Researcher: The target is a GyrI-like domain-containing protein from Paenibacillus: MPIIDIRIVQKPSFKAVGLPISWTPESVNPADNELSKLWGRFNPRANEIPFRVPGKMYGLEQFKPGFKPGDPIDYVACVEVSEAGDIPHGMVSADIPEASYVVVTCKGTINDINSAYGHFWSTWLGQHPEYEVVPGWNFEYYDERFLGNASPDSEYSVWFPVRLRQGGS

The starting minibinder is: MTVPELIKDLDKYLEESDDKESAYKAVYNKLYEVLKNYDLDEEDYYMIFNYWIGIDLFFSFLEEEEEKKK

Modeller: Every structure and binding outcome here is computed, not measured.

Researcher: What happens in the first round, with the binder swap F49->A?

Modeller: In helix 3, F49 lies against target W23, T24, P25, F63, F67 and I73. The swap ranks better and becomes the baseline, the design we build on. Of those neighbours, alanine keeps only F67. The ring may have crowded this aromatic patch despite its many contacts.

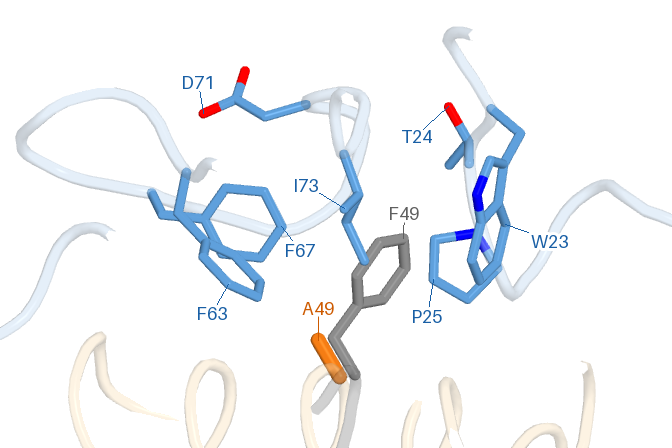
F49->A, with the old side chain gray, the new one orange, and target residues including W23, F63 and F67 blue. Only one of the repeated predictions is pictured each time, with dashes for its possible hydrogen bonds; the discussion ignores those that don't recur across predictions.

Researcher: What about W52->L, L57->I and S60->D together?

Modeller: Along helix 3, W52 touches target P25 and E26; L57 meets target L35, I113, Y117 and E140; S60 meets target S36. The combination is superior by the score and carries forward. Leucine only grazes target P25, isoleucine keeps target I113, and aspartate hydrogen-bonds to the backbone of target E34 and L35. A carboxylate suits the exposed amides at a helix's start, which may help, though no swap is isolated.

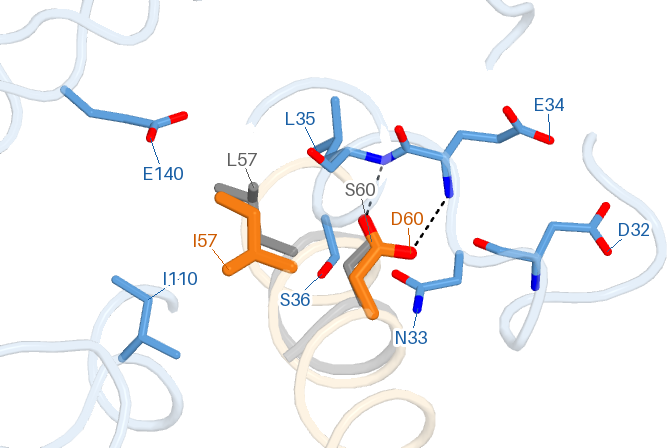
S60->D and L57->I, with target E34, L35, S36, I110 and E140.

Researcher: And L35->F in binder helix 2, with I53->F and E63->K in helix 3?

Modeller: Binder L35 rests on target P25 and E26, I53 on target E61 and Y117, and E63 on target N33. This is a far poorer predicted binder, so the baseline stays. Binder F35 keeps target P25, F53 meets target W23, L35, E61 and Y75, and K63 shifts to target A31. The rings may be too bulky.

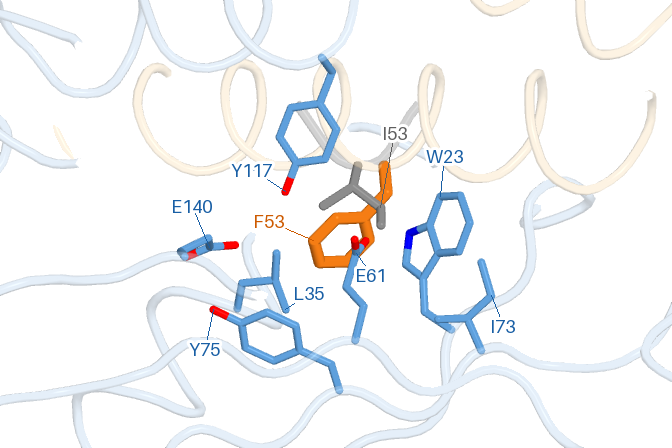
I53->F among target W23, L35, E61, Y75 and Y117.

Researcher: How do K8->I and L52->F fare?

Modeller: K8, in helix 1, contacts target S122, while L52 skims target P25. The pair ranks far worse and is dropped. Isoleucine retains target S122 and phenylalanine settles on target P25, which binder A49 loses. Perhaps the ring displaces its neighbours, but either swap could be responsible.

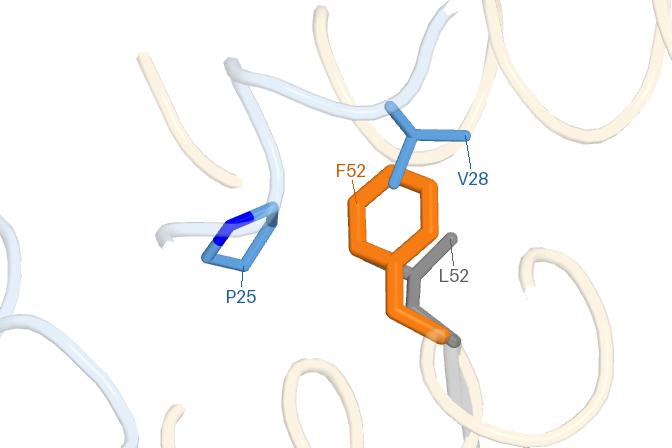
L52->F beside target P25 and V28.

Researcher: What do G54->D and F58->Y do in helix 3?

Modeller: G54 lightly touches target I113, N114 and Y117, and F58 lies on target N111. The result is far inferior by the score. Aspartate presses against target I113 and Y117, close to the acidic E61 and E140, while tyrosine hardly reaches target N111. Charge repulsion is a plausible cost.

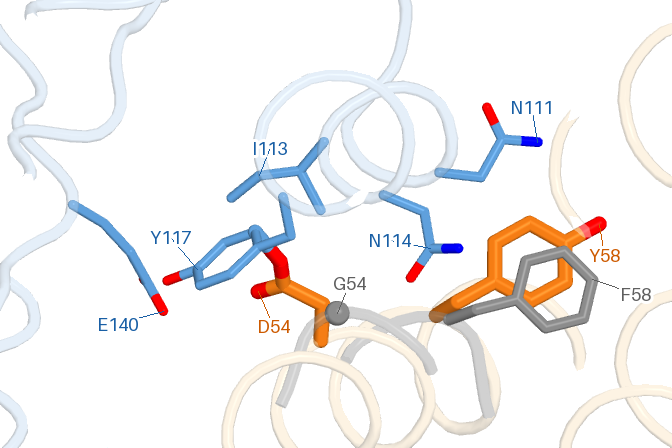
G54->D and F58->Y, with target N111, I113, Y117 and E140.

Researcher: Suppose a round combines Y24->T, Y32->E and I53->M.

Modeller: In helix 2, Y24 touches target N114 and Y32 covers target E26, S27 and V28; I53 meets target E61 and Y117. This ranks worse, leaving the baseline in place. Methionine reaches target W23, E61, I73 and Y75, but neither threonine nor glutamate holds a steady contact. Losing both rings may outweigh methionine's reach.

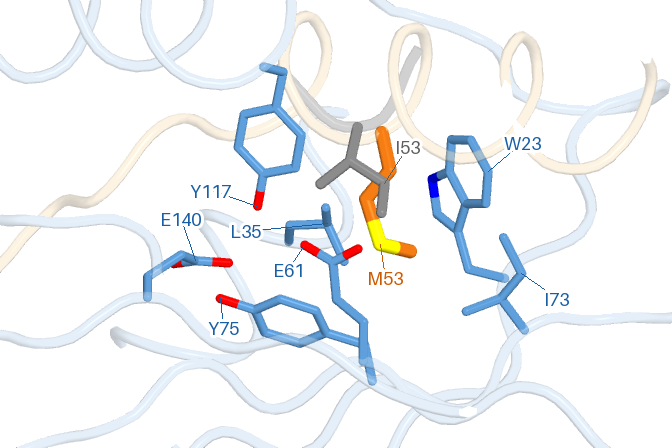
I53->M among target W23, E61, I73 and Y75.

Researcher: And Y24->F alone?

Modeller: The tyrosine sits against target N114. Removing its hydroxyl gives a poorer predicted binder. Phenylalanine still touches that asparagine, so the contacts offer no clear explanation.

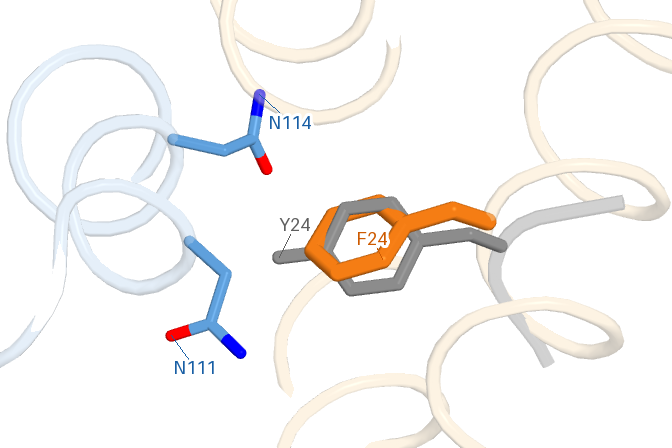
Y24->F near target N111 and N114.

Researcher: What comes of M47->W?

Modeller: M47, in helix 3, leans on target W121. The variant ranks far worse. Its placement is too uncertain to assign new contacts; a rigid indole may simply not fit where flexible methionine does.

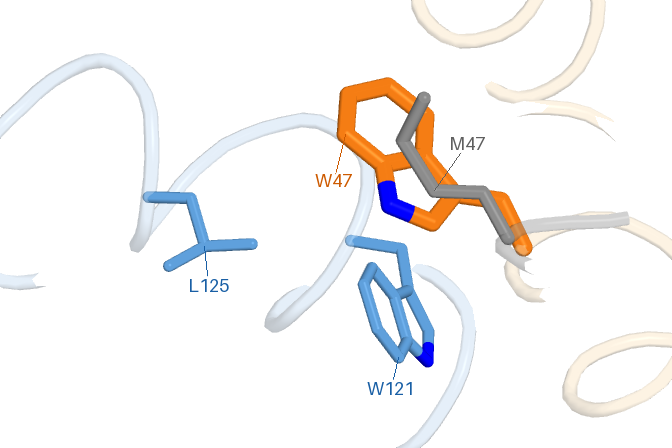
M47->W with target W121 and L125.

Researcher: How about N50->L with E64->Y, both in helix 3?

Modeller: N50 hydrogen-bonds to target W121 and N138, while E64 brushes target N33, S36 and N149. By the score, this pair is far inferior. Leucine contacts target F63, W121 and N138 without those bonds, and tyrosine stays peripheral. Leaving polar target groups unpaired probably contributes.

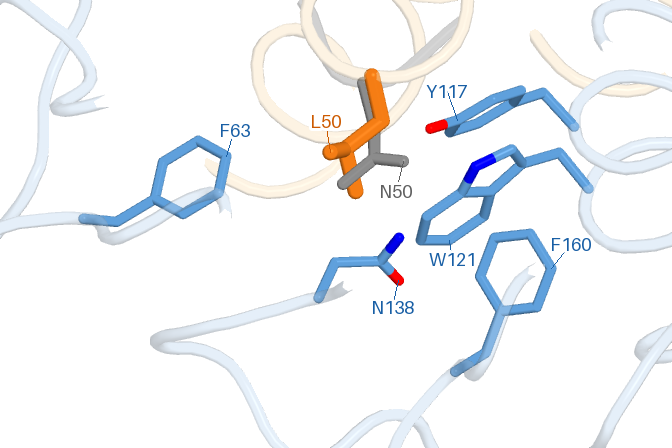
N50->L among target F63, W121 and N138.

Researcher: What does I7->M do in helix 1?

Modeller: I7 nestles against target G118 and S122. Methionine makes a much poorer predicted binder. It keeps only S122, and binder N50 loses its hydrogen bond to target W121. Branched isoleucine may seat the binder better against the flat surface that glycine leaves.

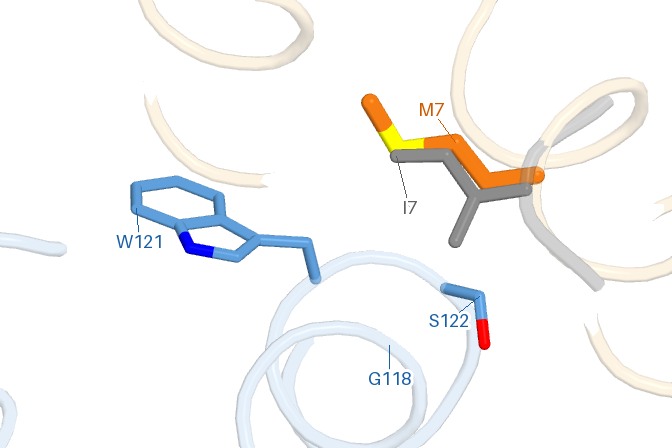
I7->M beside target G118, W121 and S122.

Researcher: And K8->R with Y32->V?

Modeller: K8 touches target S122, and Y32 the target loop from E26 to V28. The design ranks about the same, and the baseline is kept. Arginine just brushes target S122, as valine does target P25 and E26, suggesting that neither original contact is essential.

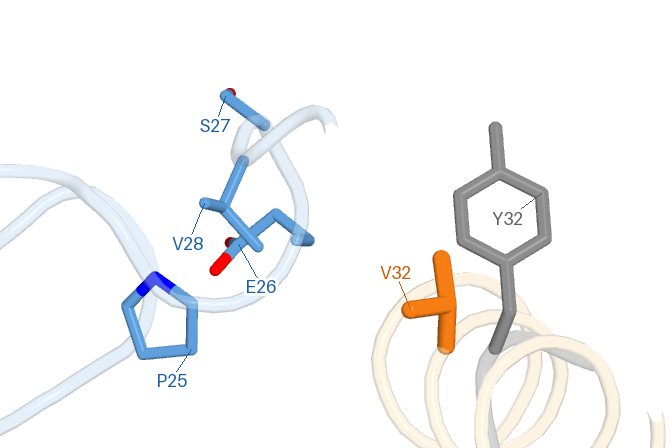
Y32->V along target P25, E26, S27 and V28.

Researcher: Where do N50->H and I57->V lead?

Modeller: N50 bonds to target W121 and N138, and I57 touches target I113. Together the swaps rank far worse. Histidine keeps the hydrogen bond to N138 but not to W121, while valine meets target I110 and I113. Asparagine's amide may be better shaped to serve both partners, though valine could share the blame.

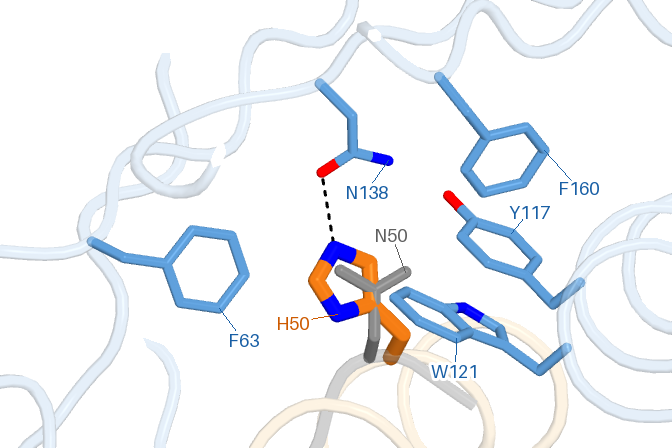
N50->H among target F63, Y117, W121 and N138.

Researcher: What about Y28->L and F58->E?

Modeller: Y28, in helix 2, hydrogen-bonds to the backbone of target S27 and touches target P30; F58 rests on target N111. This version is inferior by the score. Leucine keeps only P30, while glutamate contacts target N111, D112 and N114, bonding to the last one's backbone. The lost tyrosine bond, or an acid beside target D112, may outweigh that gain.

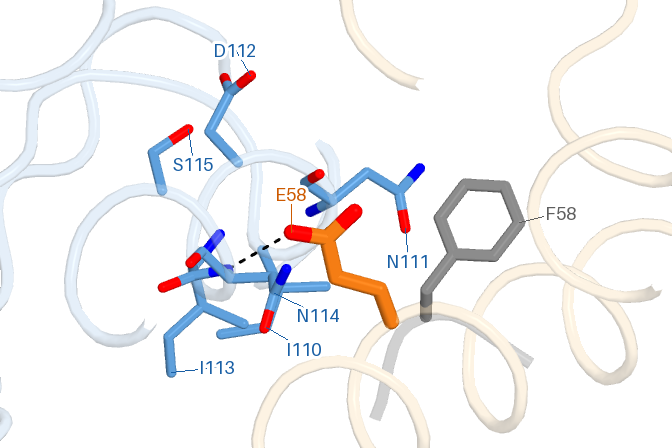
F58->E near target N111, D112 and N114.

Researcher: How does a round of P4->L, I57->Q and E63->D go?

Modeller: P4, in helix 1, grazes target W121 and S122; I57 meets target I113, and E63 target N33. The result is a far poorer predicted binder. Leucine contacts target W121, glutamine adds target L35 and a hydrogen bond to target E140, and aspartate keeps target N33. Binder I7 loses its contacts, so helix 1 may shift; burying glutamine could also be costly.

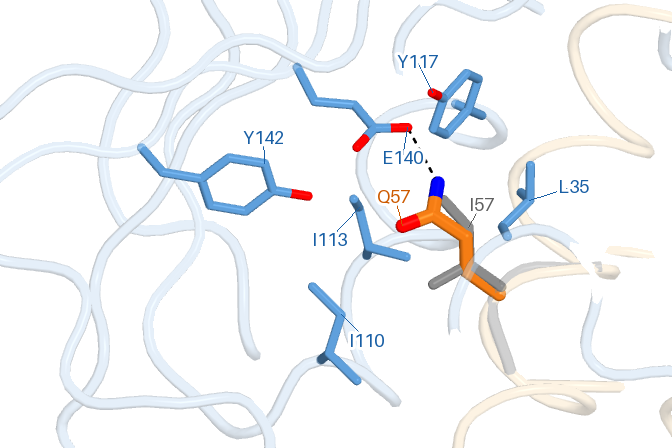
I57->Q among target L35, I113 and E140.

Researcher: And D56->K with E63->Q?

Modeller: In helix 3, D56 hydrogen-bonds to target W23, and E63 touches target N33. This pair ranks better and becomes the baseline. Lysine lies along target W23, V28, E34 and L35, forming a salt bridge with E34, while glutamine spans target A31, D32 and N33. Removing acids near target D32 and E34 plausibly helps, though the swaps' shares are unknown.

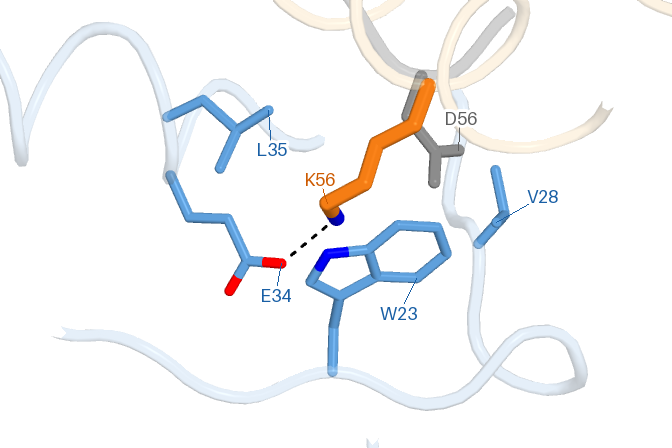
D56->K with target W23, V28, E34 and L35.

Researcher: What follows from the binder swaps L35->Y and K56->E?

Modeller: Binder L35 touches target P25 and E26, and K56 has the contacts just described. The design is far inferior by the score. Tyrosine meets target P25, F67 and P69, while glutamate retains only target L35. Losing the salt bridge probably hurts, but the larger ring may too.

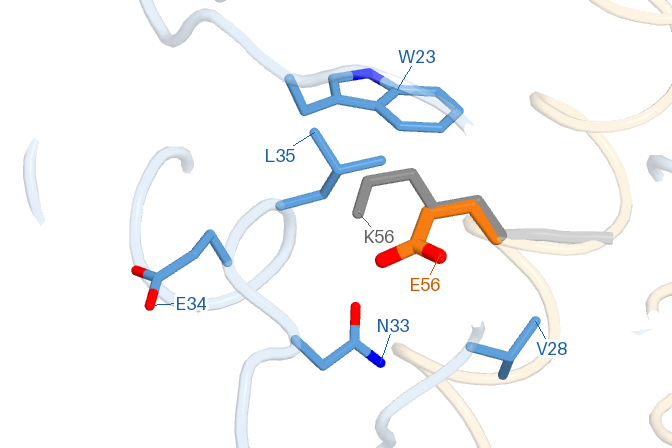
K56->E with target W23, V28, E34 and L35.

Researcher: How does F59->V compare?

Modeller: F59, in helix 3, covers target V28 and P30. Valine ranks worse and is not kept. It touches only P30, and binder D60 loses its hydrogen bonds to target S36. The ring may brace this loop and support neighbouring contacts.

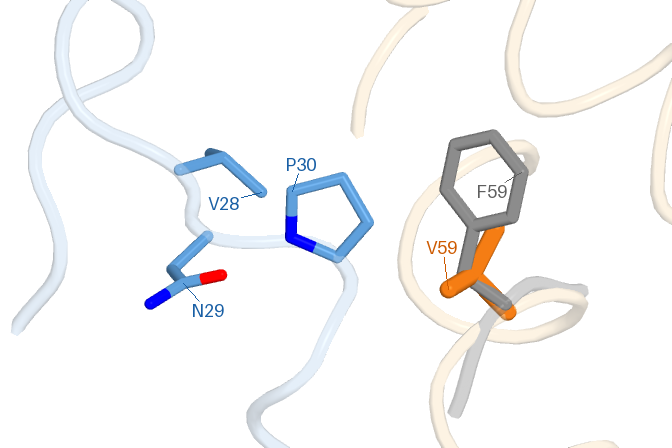
F59->V beside target V28, N29 and P30.

Researcher: Which design is best overall?

Modeller: The one carrying F49->A, W52->L, D56->K, L57->I, S60->D and E63->Q, a far better predicted binder than the start, with a confidently modelled interface: MTVPELIKDLDKYLEESDDKESAYKAVYNKLYEVLKNYDLDEEDYYMIANYLIGIKIFFDFLQEEEEKKK

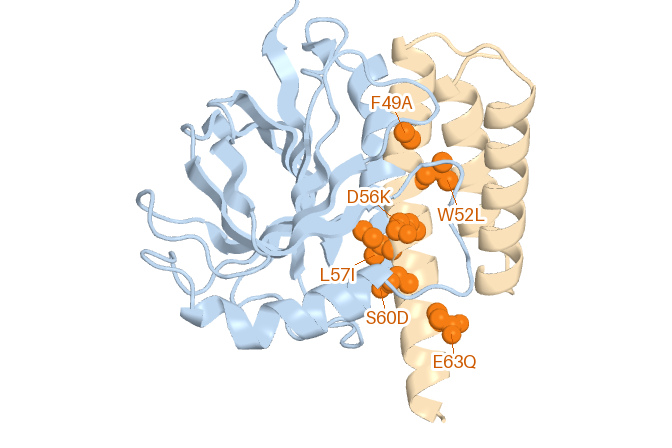
The final complex, with the target pale blue, the binder pale orange, and side chains changed from the start as orange spheres.

Researcher: What does this target want from a binder?

Modeller: The predictions favor an interface carried by binder helix 3. Binder Y46, M47 and N50 gather around target W121, with flexible methionine at 47 and a hydrogen-bonding amide at 50. Binder Y45, Y51 and F61 also make broad contacts, though they, like Y46, are never varied. Single swaps support a small residue at binder position 49, isoleucine at 7, tyrosine at 24 and an aromatic ring at 59.

Grouped swaps suggest, less firmly, aliphatic side chains at binder positions 35, 52, 53 and 57, a positive charge at 56 facing target E34, aspartate at 60 to accept backbone hydrogen bonds, and a neutral amide at 63. The predictions disfavor tryptophan at 47 and designs with rings at 35, 52 or 53 or acids at 54, 56 or 58, near the target's own acids. Extra contacts alone do not make a better predicted binder; size, charge and hydrogen-bond partners appear to matter more.